Researcher: What surface does this antibody Fv cover on its target, an Lcl C-terminal domain-containing protein from Gammaproteobacteria?

The target is: MPRFIDNDDNTITDTKTGLIWTKNTIAKDVEHEAAEKAVADLDGNWRLPTIEELRELIDYTKLRPAIDTEAFPDTESDWYWTSTPVAEYEDAARWVVYFSLGHVGDYYRDDYACVRAVRAGQ

The starting design is: VH: QVQLQQSGPRLVRPSQTLSLTCAISGDSITSRSYVWSWIRQSPSRGLEWLGRTSTGSTSRNDYAVSVKSRITVNPDTSRNQFTLQLNSVTPEDTALYYCARTNSRRAADRDIFDYWGQGTLVTVSS VL: QSALTQPASVSGSPGQSITISCTGTSSDVFNGYIISWYQQHPDKAPKVLLYEIDERLSGVSSRFSGSKSGNTASLTISGLQAEDQADYHCSSWISINRYVFGGGTKLTVL

Predicted structure:
């Protein structure tokens, strides 16, 4: 039973979580405000993922990128934004996921990262 | 070509402030692509990152927990340089001090210090 | 007391291969570490050899290679040459305010 189902509409269902993801990266090398705007410009109820949601896509058995590339072939080996604030920095920083090696880090909102959107399952 | 040139006194007395300067040529301290750090090296502790400054859209300084109560890193955009001030020094602060650059725009480069100053050996002694 | 532990010294003869280890405190934490390697000759600043565990910086000889398994990353130098005699440091960026370096390894070429 495959974990990721291609819905043939540029979305992927994760059967482990019930979440629906954009198949492709929707923005590259953008600040957090621009990431929020890129997601808001999508048709549907898309949002930035939380750190808990995005880290579930990490595949530690793979590198460059550390993700199932059959399901997510357009994934940069780069940092991806989450919506989750880093408590130490309050609103100034967000958690990010590095899909080159499967690392979790912290970025200021005016640093640059890539974007993949998520929404609730049906 | 980017070069980092350090200057500052080599002998500092205990309880005083250690001050070093790193002058940048071939690049701009205001570039959003780069972050500028101070790193020191001693026989007992090896290489230690101390802090950094970035002067892009929002000027920020970040400091290692071990020194954050005593350290200031200041950009000087008019002179294209940045400084280290370390207050209340003790002999444990005796080290070879380096300034260094990190590329903040490329994910692969964010974990590396690609250009270094020549190093300044600072002795803290009475 | 670095979060990254290296042997204090290693030695080898010209033409041999040697490996320098960089070990974290636990594999769960270390699995997320992005490891870089620096070479430092006497009286010189460190120079990047490898980043992202096994990527060579442009101009670095293919004799230098890297790997990571469990809580240990490794730098391997094949075909040792006299000029490889230097100190070697592993490092990792951990967070906004935390970069860590290993204690360093002195390589002697006999």

Modeller: It covers strands rich in aromatic residues, including Trp79, Tyr98, Tyr107 and Tyr108, and loops carrying charged ones such as Arg64 and Asp110. Numbering is sequential along each chain. All structures and binding effects here are predicted from modelled interfaces, not measured.

Researcher: Can the light-chain N97D mutant out-bind the starting design?

Modeller: No, it is predicted to fall short. Asn97 only grazes target Glu88 and Tyr89, whereas aspartate hydrogen-bonds to Tyr89. Heavy-chain Arg110, however, loses its packing against target Trp79. A negative charge beside Glu88 may cost more than the new bond returns, and the starting design remains the current lead.

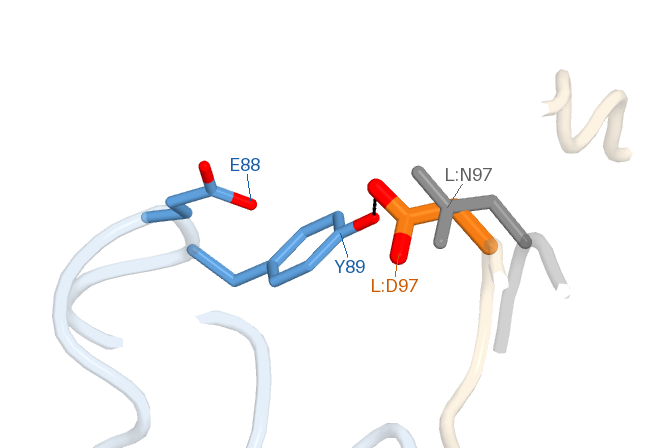
Light-chain N97D, with the old side chain gray, the new one orange, and target Glu88 and Tyr89 blue. Only one of the repeated predictions is pictured each time, with dashes for its possible hydrogen bonds; the text goes by what most predictions agree on, which may be fewer bonds.

Researcher: Give a verdict on heavy-chain R105Q with light-chain I94V and S95Y: tighter, looser, or the same binding?

Modeller: Looser, by prediction. Gln105 reaches target Tyr107, where arginine has no stable partner, and neither light-chain mutation adds a firm contact. Meanwhile the light chain loses contacts with target Ser100, Leu101 and Tyr107, which may outweigh the gain.

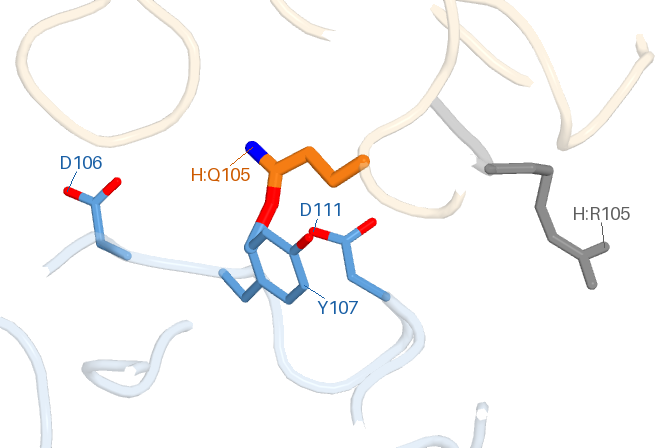
Heavy-chain R105Q near target Asp106, Tyr107 and Asp111, with the old binder overlaid on the new pose.

Researcher: What would you anticipate from light-chain G32R and I96W?

Modeller: A large decline in predicted binding. Position 32 keeps its backbone hydrogen bond to target His103 and adds packing. Ile96, in CDR-L3, nestles against target Tyr89, Asp106, Tyr107 and Tyr108. Tryptophan reaches target Val86 but gives up Tyr107, Tyr108 and a backbone hydrogen bond to Asp106. It may be too bulky, though either mutation could be responsible.

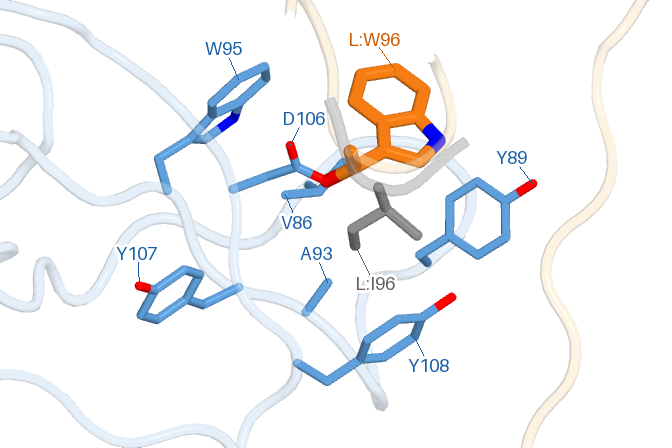
Light-chain I96W among target Val86, Tyr89, Asp106, Tyr107 and Tyr108.

Researcher: Give me a call on light-chain E52L, I53L and N97L: keep, cut, or indifferent?

Modeller: Cut; predicted binding worsens sharply. In the current lead, Glu52 of CDR-L2 forms a salt bridge with target Arg64 and hydrogen-bonds to Tyr98 and Ser100, while Ile53 rests on target Leu101. A leucine side chain cannot supply those polar bonds, but the mutant has no reliable pose, so its contacts are unknown.

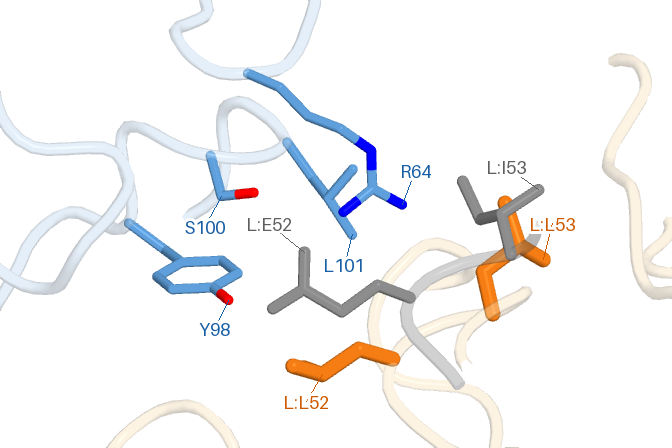
Light-chain E52L and I53L with target Arg64, Tyr98, Ser100 and Leu101.

Researcher: Can heavy-chain S104R with A107P out-bind the current lead?

Modeller: Yes, it is predicted to. Neither original CDR-H3 residue holds a steady contact. Arg104 forms a salt bridge with target Asp111, hydrogen-bonds to the Asp110 backbone and lies against Tyr112, while Pro107 meets target Asp78. Arginine plausibly suits this acidic loop, and proline may stiffen CDR-H3. Their shares are unresolved, and both carry forward.

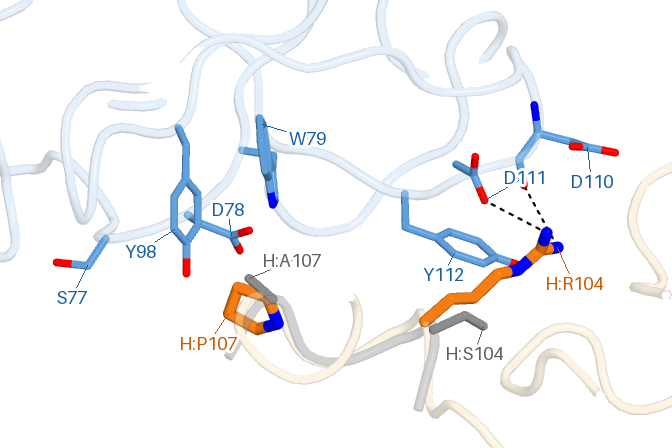
Heavy-chain S104R and A107P with target Asp78, Asp110, Asp111 and Tyr112.

Researcher: Is heavy-chain R60H tighter, looser, or the same?

Modeller: Tighter in the model, so it joins the current lead. This CDR-H2 residue still leans on target Tyr108, but trades its salt bridge with target Asp110 for a hydrogen bond and packing. Heavy-chain Pro107 also reaches target Tyr98. A compact polar ring may fit here better than a long, flexible side chain.

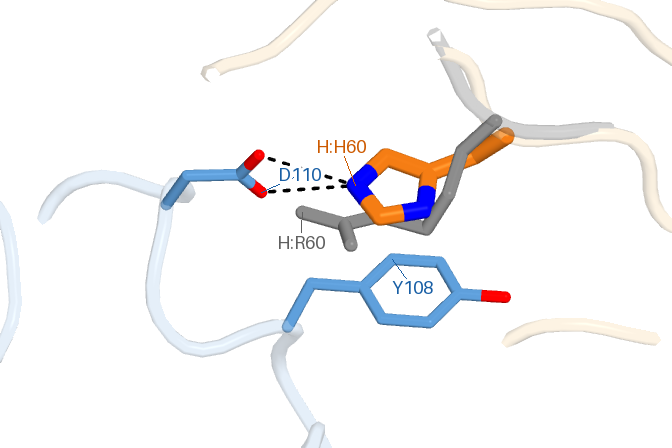
Heavy-chain R60H beside target Tyr108 and Asp110.

Researcher: What would you expect from light-chain E52L, D54E and I96M?

Modeller: A steep drop in computed binding. Glu54 preserves the salt bridge to target Arg64, and Met96 retains isoleucine's contacts while adding target Tyr107. Leu52, however, loses glutamate's salt bridge to Arg64 and its hydrogen bonds to target Tyr98 and Ser100, making it the likeliest cause.

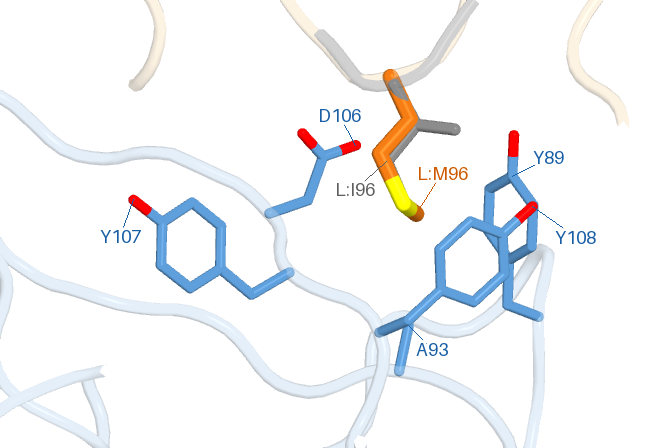
Light-chain I96M among target Tyr89, Asp106, Tyr107 and Tyr108.

Researcher: Heavy-chain S57R with light-chain E55D and I96V: keep, cut, or indifferent?

Modeller: Cut; modelled binding is far weaker. Arg57 gains salt bridges to target Glu31 and Glu33 but loses serine's side-chain hydrogen bond to Asp110. Asp55 still pairs with target Arg64, without glutamate's packing. The smaller Val96 loses target Tyr108 and the backbone bond to Asp106. New charge pairs apparently cannot make up for a poorer fit.

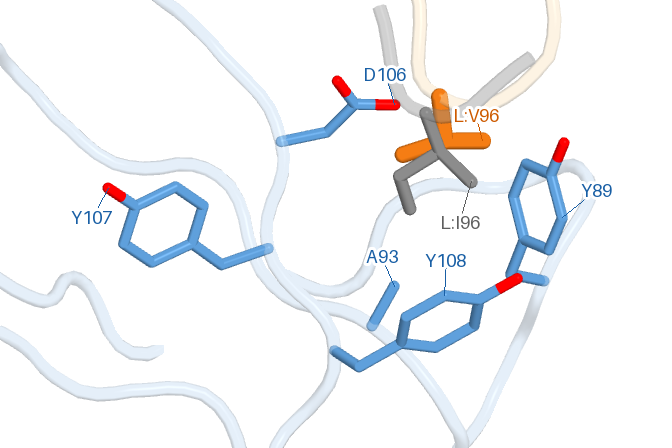
Light-chain I96V with target Tyr89, Asp106, Tyr107 and Tyr108.

Researcher: Can heavy-chain S57Y with light-chain F30Y and I96Y beat the current lead?

Modeller: No, it is predicted to fall far short. Tyr57 loses serine's hydrogen bonds to target Asp110, and position 30 shifts from target Arg55 to Trp95. Tyr96 keeps isoleucine's contacts, but light-chain Trp93 leaves target Trp79. The losses at Asp110 and Trp79 could both contribute.

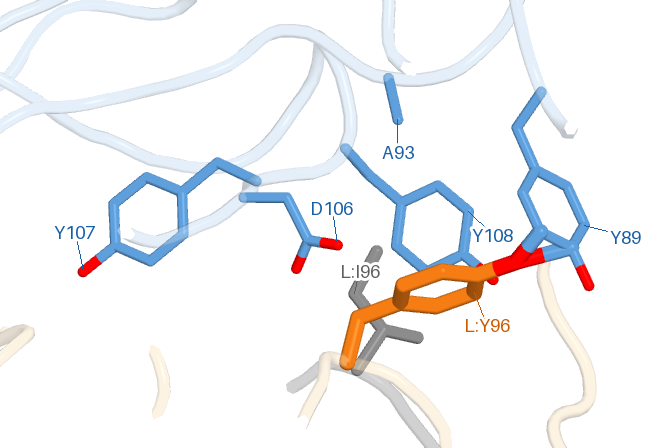
Light-chain I96Y near target Tyr89, Asp106, Tyr107 and Tyr108.

Researcher: What is the verdict on heavy-chain H60V: tighter, looser, or the same?

Modeller: Much looser, by prediction. Valine loses histidine's hold on target Asp110 and merely brushes Tyr108. Nearby heavy-chain Ser57 also loses a hydrogen bond to Asp110. Since arginine and histidine both fare better, this position seems to need reach and a polar group.

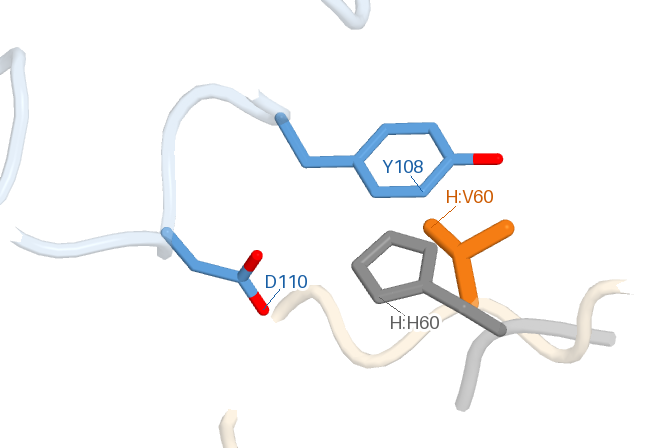
Heavy-chain H60V beside target Tyr108 and Asp110.

Researcher: What outcome would you anticipate for light-chain I34E, S95R and I96R?

Modeller: A predicted decline. Glu34 adds a hydrogen bond to target His103, Arg95 pairs with target Glu88 and Asp106, and Arg96 pairs with target Asp111. Yet position 96 leaves target Tyr89, and light-chain Trp93 comes away from target Trp79 and Gly105. Lost packing may explain this, as may putting a charge where Ile34 of CDR-L1 covers target Tyr98 and Leu101.

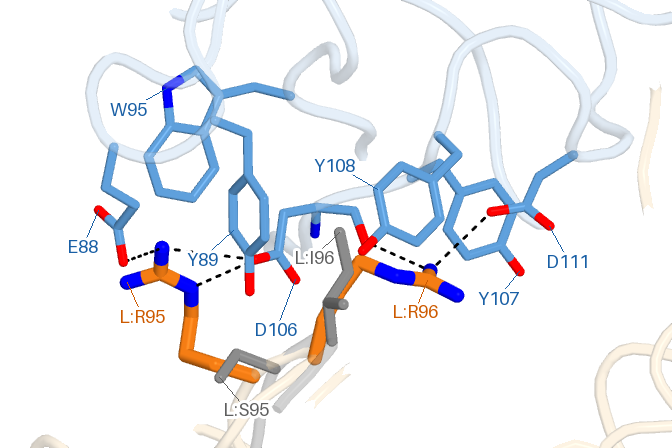
Light-chain S95R and I96R with target Glu88, Tyr89, Asp106 and Asp111.

Researcher: Your call on light-chain I34R and E52I: keep, cut, or indifferent?

Modeller: Cut; expected binding is far worse. Arg34 reaches target Trp79 but leaves Tyr98 and Leu101. Ile52 keeps glutamate's packing and none of its polar bonds, and light-chain Trp93 again loses target Trp79 and Gly105. Packing alone seems insufficient at position 52, although Arg34 may share the blame.

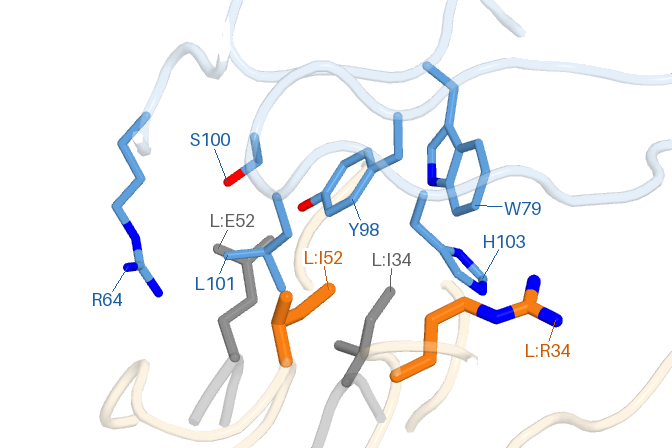
Light-chain I34R and E52I with target Arg64, Trp79, Tyr98 and Leu101.

Researcher: Can heavy-chain T58K, T102S and D111H together out-bind the current lead?

Modeller: Yes, in the prediction they can, and all three carry forward. Thr58 only skims target Asp110, whereas Lys58 bonds to it through its own backbone. Position 102 has no stable contact before or after. His111 packs against and hydrogen-bonds to target Tyr107, where aspartate has no steady partner. Removing a negative charge near an acidic surface may also help, but no mutation can be credited alone.

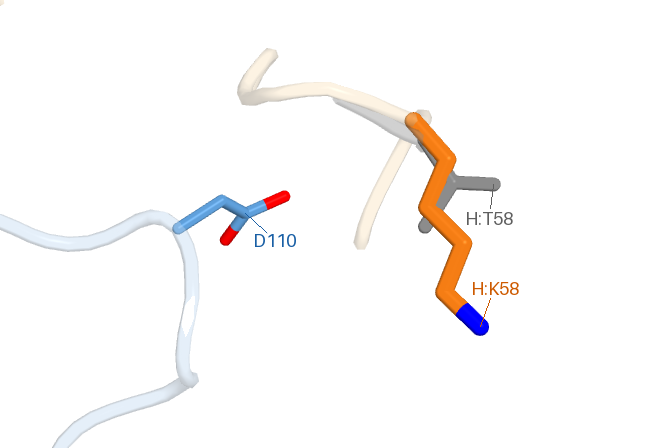
Heavy-chain T58K beside target Asp110.

Researcher: Light-chain E52F with I96L: tighter, looser, or the same?

Modeller: Far looser in the model. Phe52 makes only glancing contact with target Arg64, Tyr98 and Leu101, and glutamate's polar bonds vanish. Leu96 keeps most of isoleucine's contacts but loses target Tyr107. The larger disruption at position 52 probably matters more.

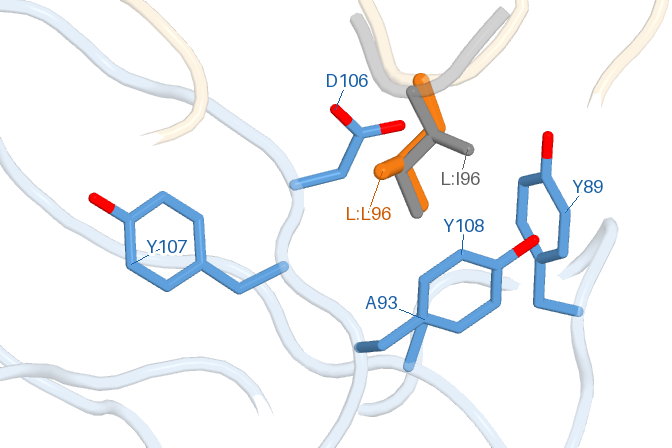
Light-chain I96L among target Tyr89, Asp106, Tyr107 and Tyr108.

Researcher: What would you expect from heavy-chain H111I with light-chain Y33Q and I34H?

Modeller: A decline in computed binding. Ile111 loses histidine's contacts with target Tyr107. Gln33 settles against target His103, but His34 gives up both His103 and Leu101. Heavy-chain Arg106 and Arg110 also lose salt bridges to target Asp78, so the cost may be spread over both chains.

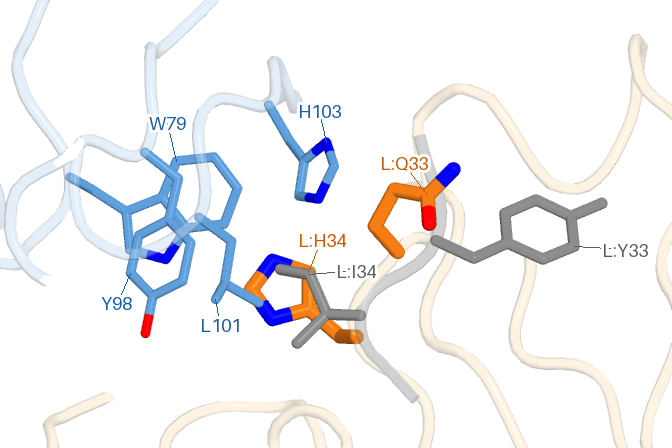
Light-chain Y33Q and I34H with target Trp79, Tyr98, Leu101 and His103.

Researcher: Keep, cut, or indifferent on heavy-chain R32G with light-chain I34Q and E55Y?

Modeller: Cut; predicted binding worsens. Glycine removes the CDR-H1 salt bridge to target Glu31, Gln34 loses target Trp79 and Leu101, and Tyr55 touches target Arg64 without pairing with its charge. Any of these losses could contribute.

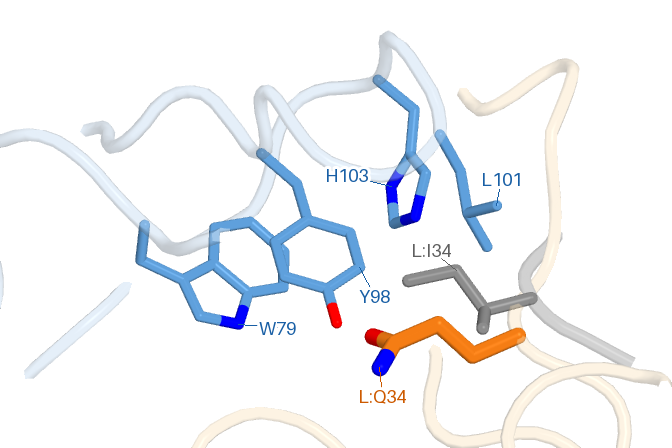
Light-chain I34Q with target Trp79, Tyr98, Leu101 and His103.

Researcher: Which design comes out best overall?

Modeller: The one with heavy-chain T58K, R60H, T102S, S104R, A107P and D111H and an unchanged light chain. It is predicted to bind far better than the start, with a confidently modelled interface.

Its sequence is: VH: QVQLQQSGPRLVRPSQTLSLTCAISGDSITSRSYVWSWIRQSPSRGLEWLGRTSTGSKSHNDYAVSVKSRITVNPDTSRNQFTLQLNSVTPEDTALYYCARSNRRRPADRHIFDYWGQGTLVTVSS VL: QSALTQPASVSGSPGQSITISCTGTSSDVFNGYIISWYQQHPDKAPKVLLYEIDERLSGVSSRFSGSKSGNTASLTISGLQAEDQADYHCSSWISINRYVFGGGTKLTVL

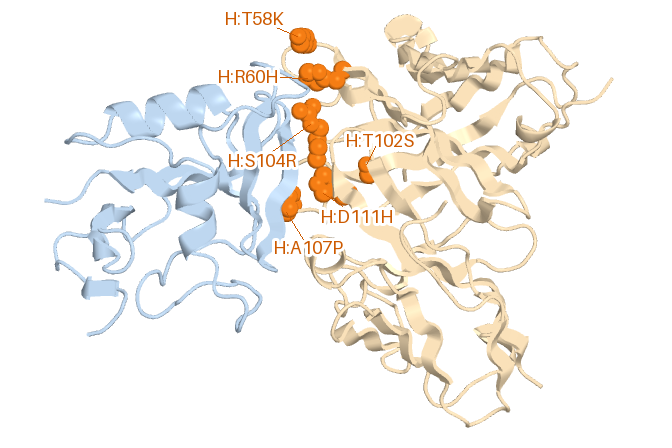
The final complex, with the target pale blue, the binder pale orange, and side chains that differ from the start as orange spheres.

Researcher: What does this target want from a binder?

Modeller: The predictions favor a positively charged CDR-H3, with heavy-chain Arg104, Arg105, Arg106 and Arg110 facing target Asp29, Glu76, Asp78, Asp110 and Asp111. They also favor polar rings beside the target's tyrosines: heavy-chain His60 at Tyr108 and, less certainly, His111 at Tyr107. Small, hydrogen-bonding heavy-chain Ser57 appears to suit target Asp110.

On the light chain, they favor acidic Glu52, Asp54 and Glu55 around target Arg64, with hydrophobic Ile34, Trp93 and Ile96 covering the aromatic strands. Every mutant replacing Ile34, Glu52 or Ile96 fares worse, though always alongside other mutations. The predictions argue against hydrophobic residues at light-chain 52, polar ones at light-chain 34, aspartate at light-chain 97 and valine at heavy-chain 60, and against adding salt bridges at the expense of the light chain's close packing.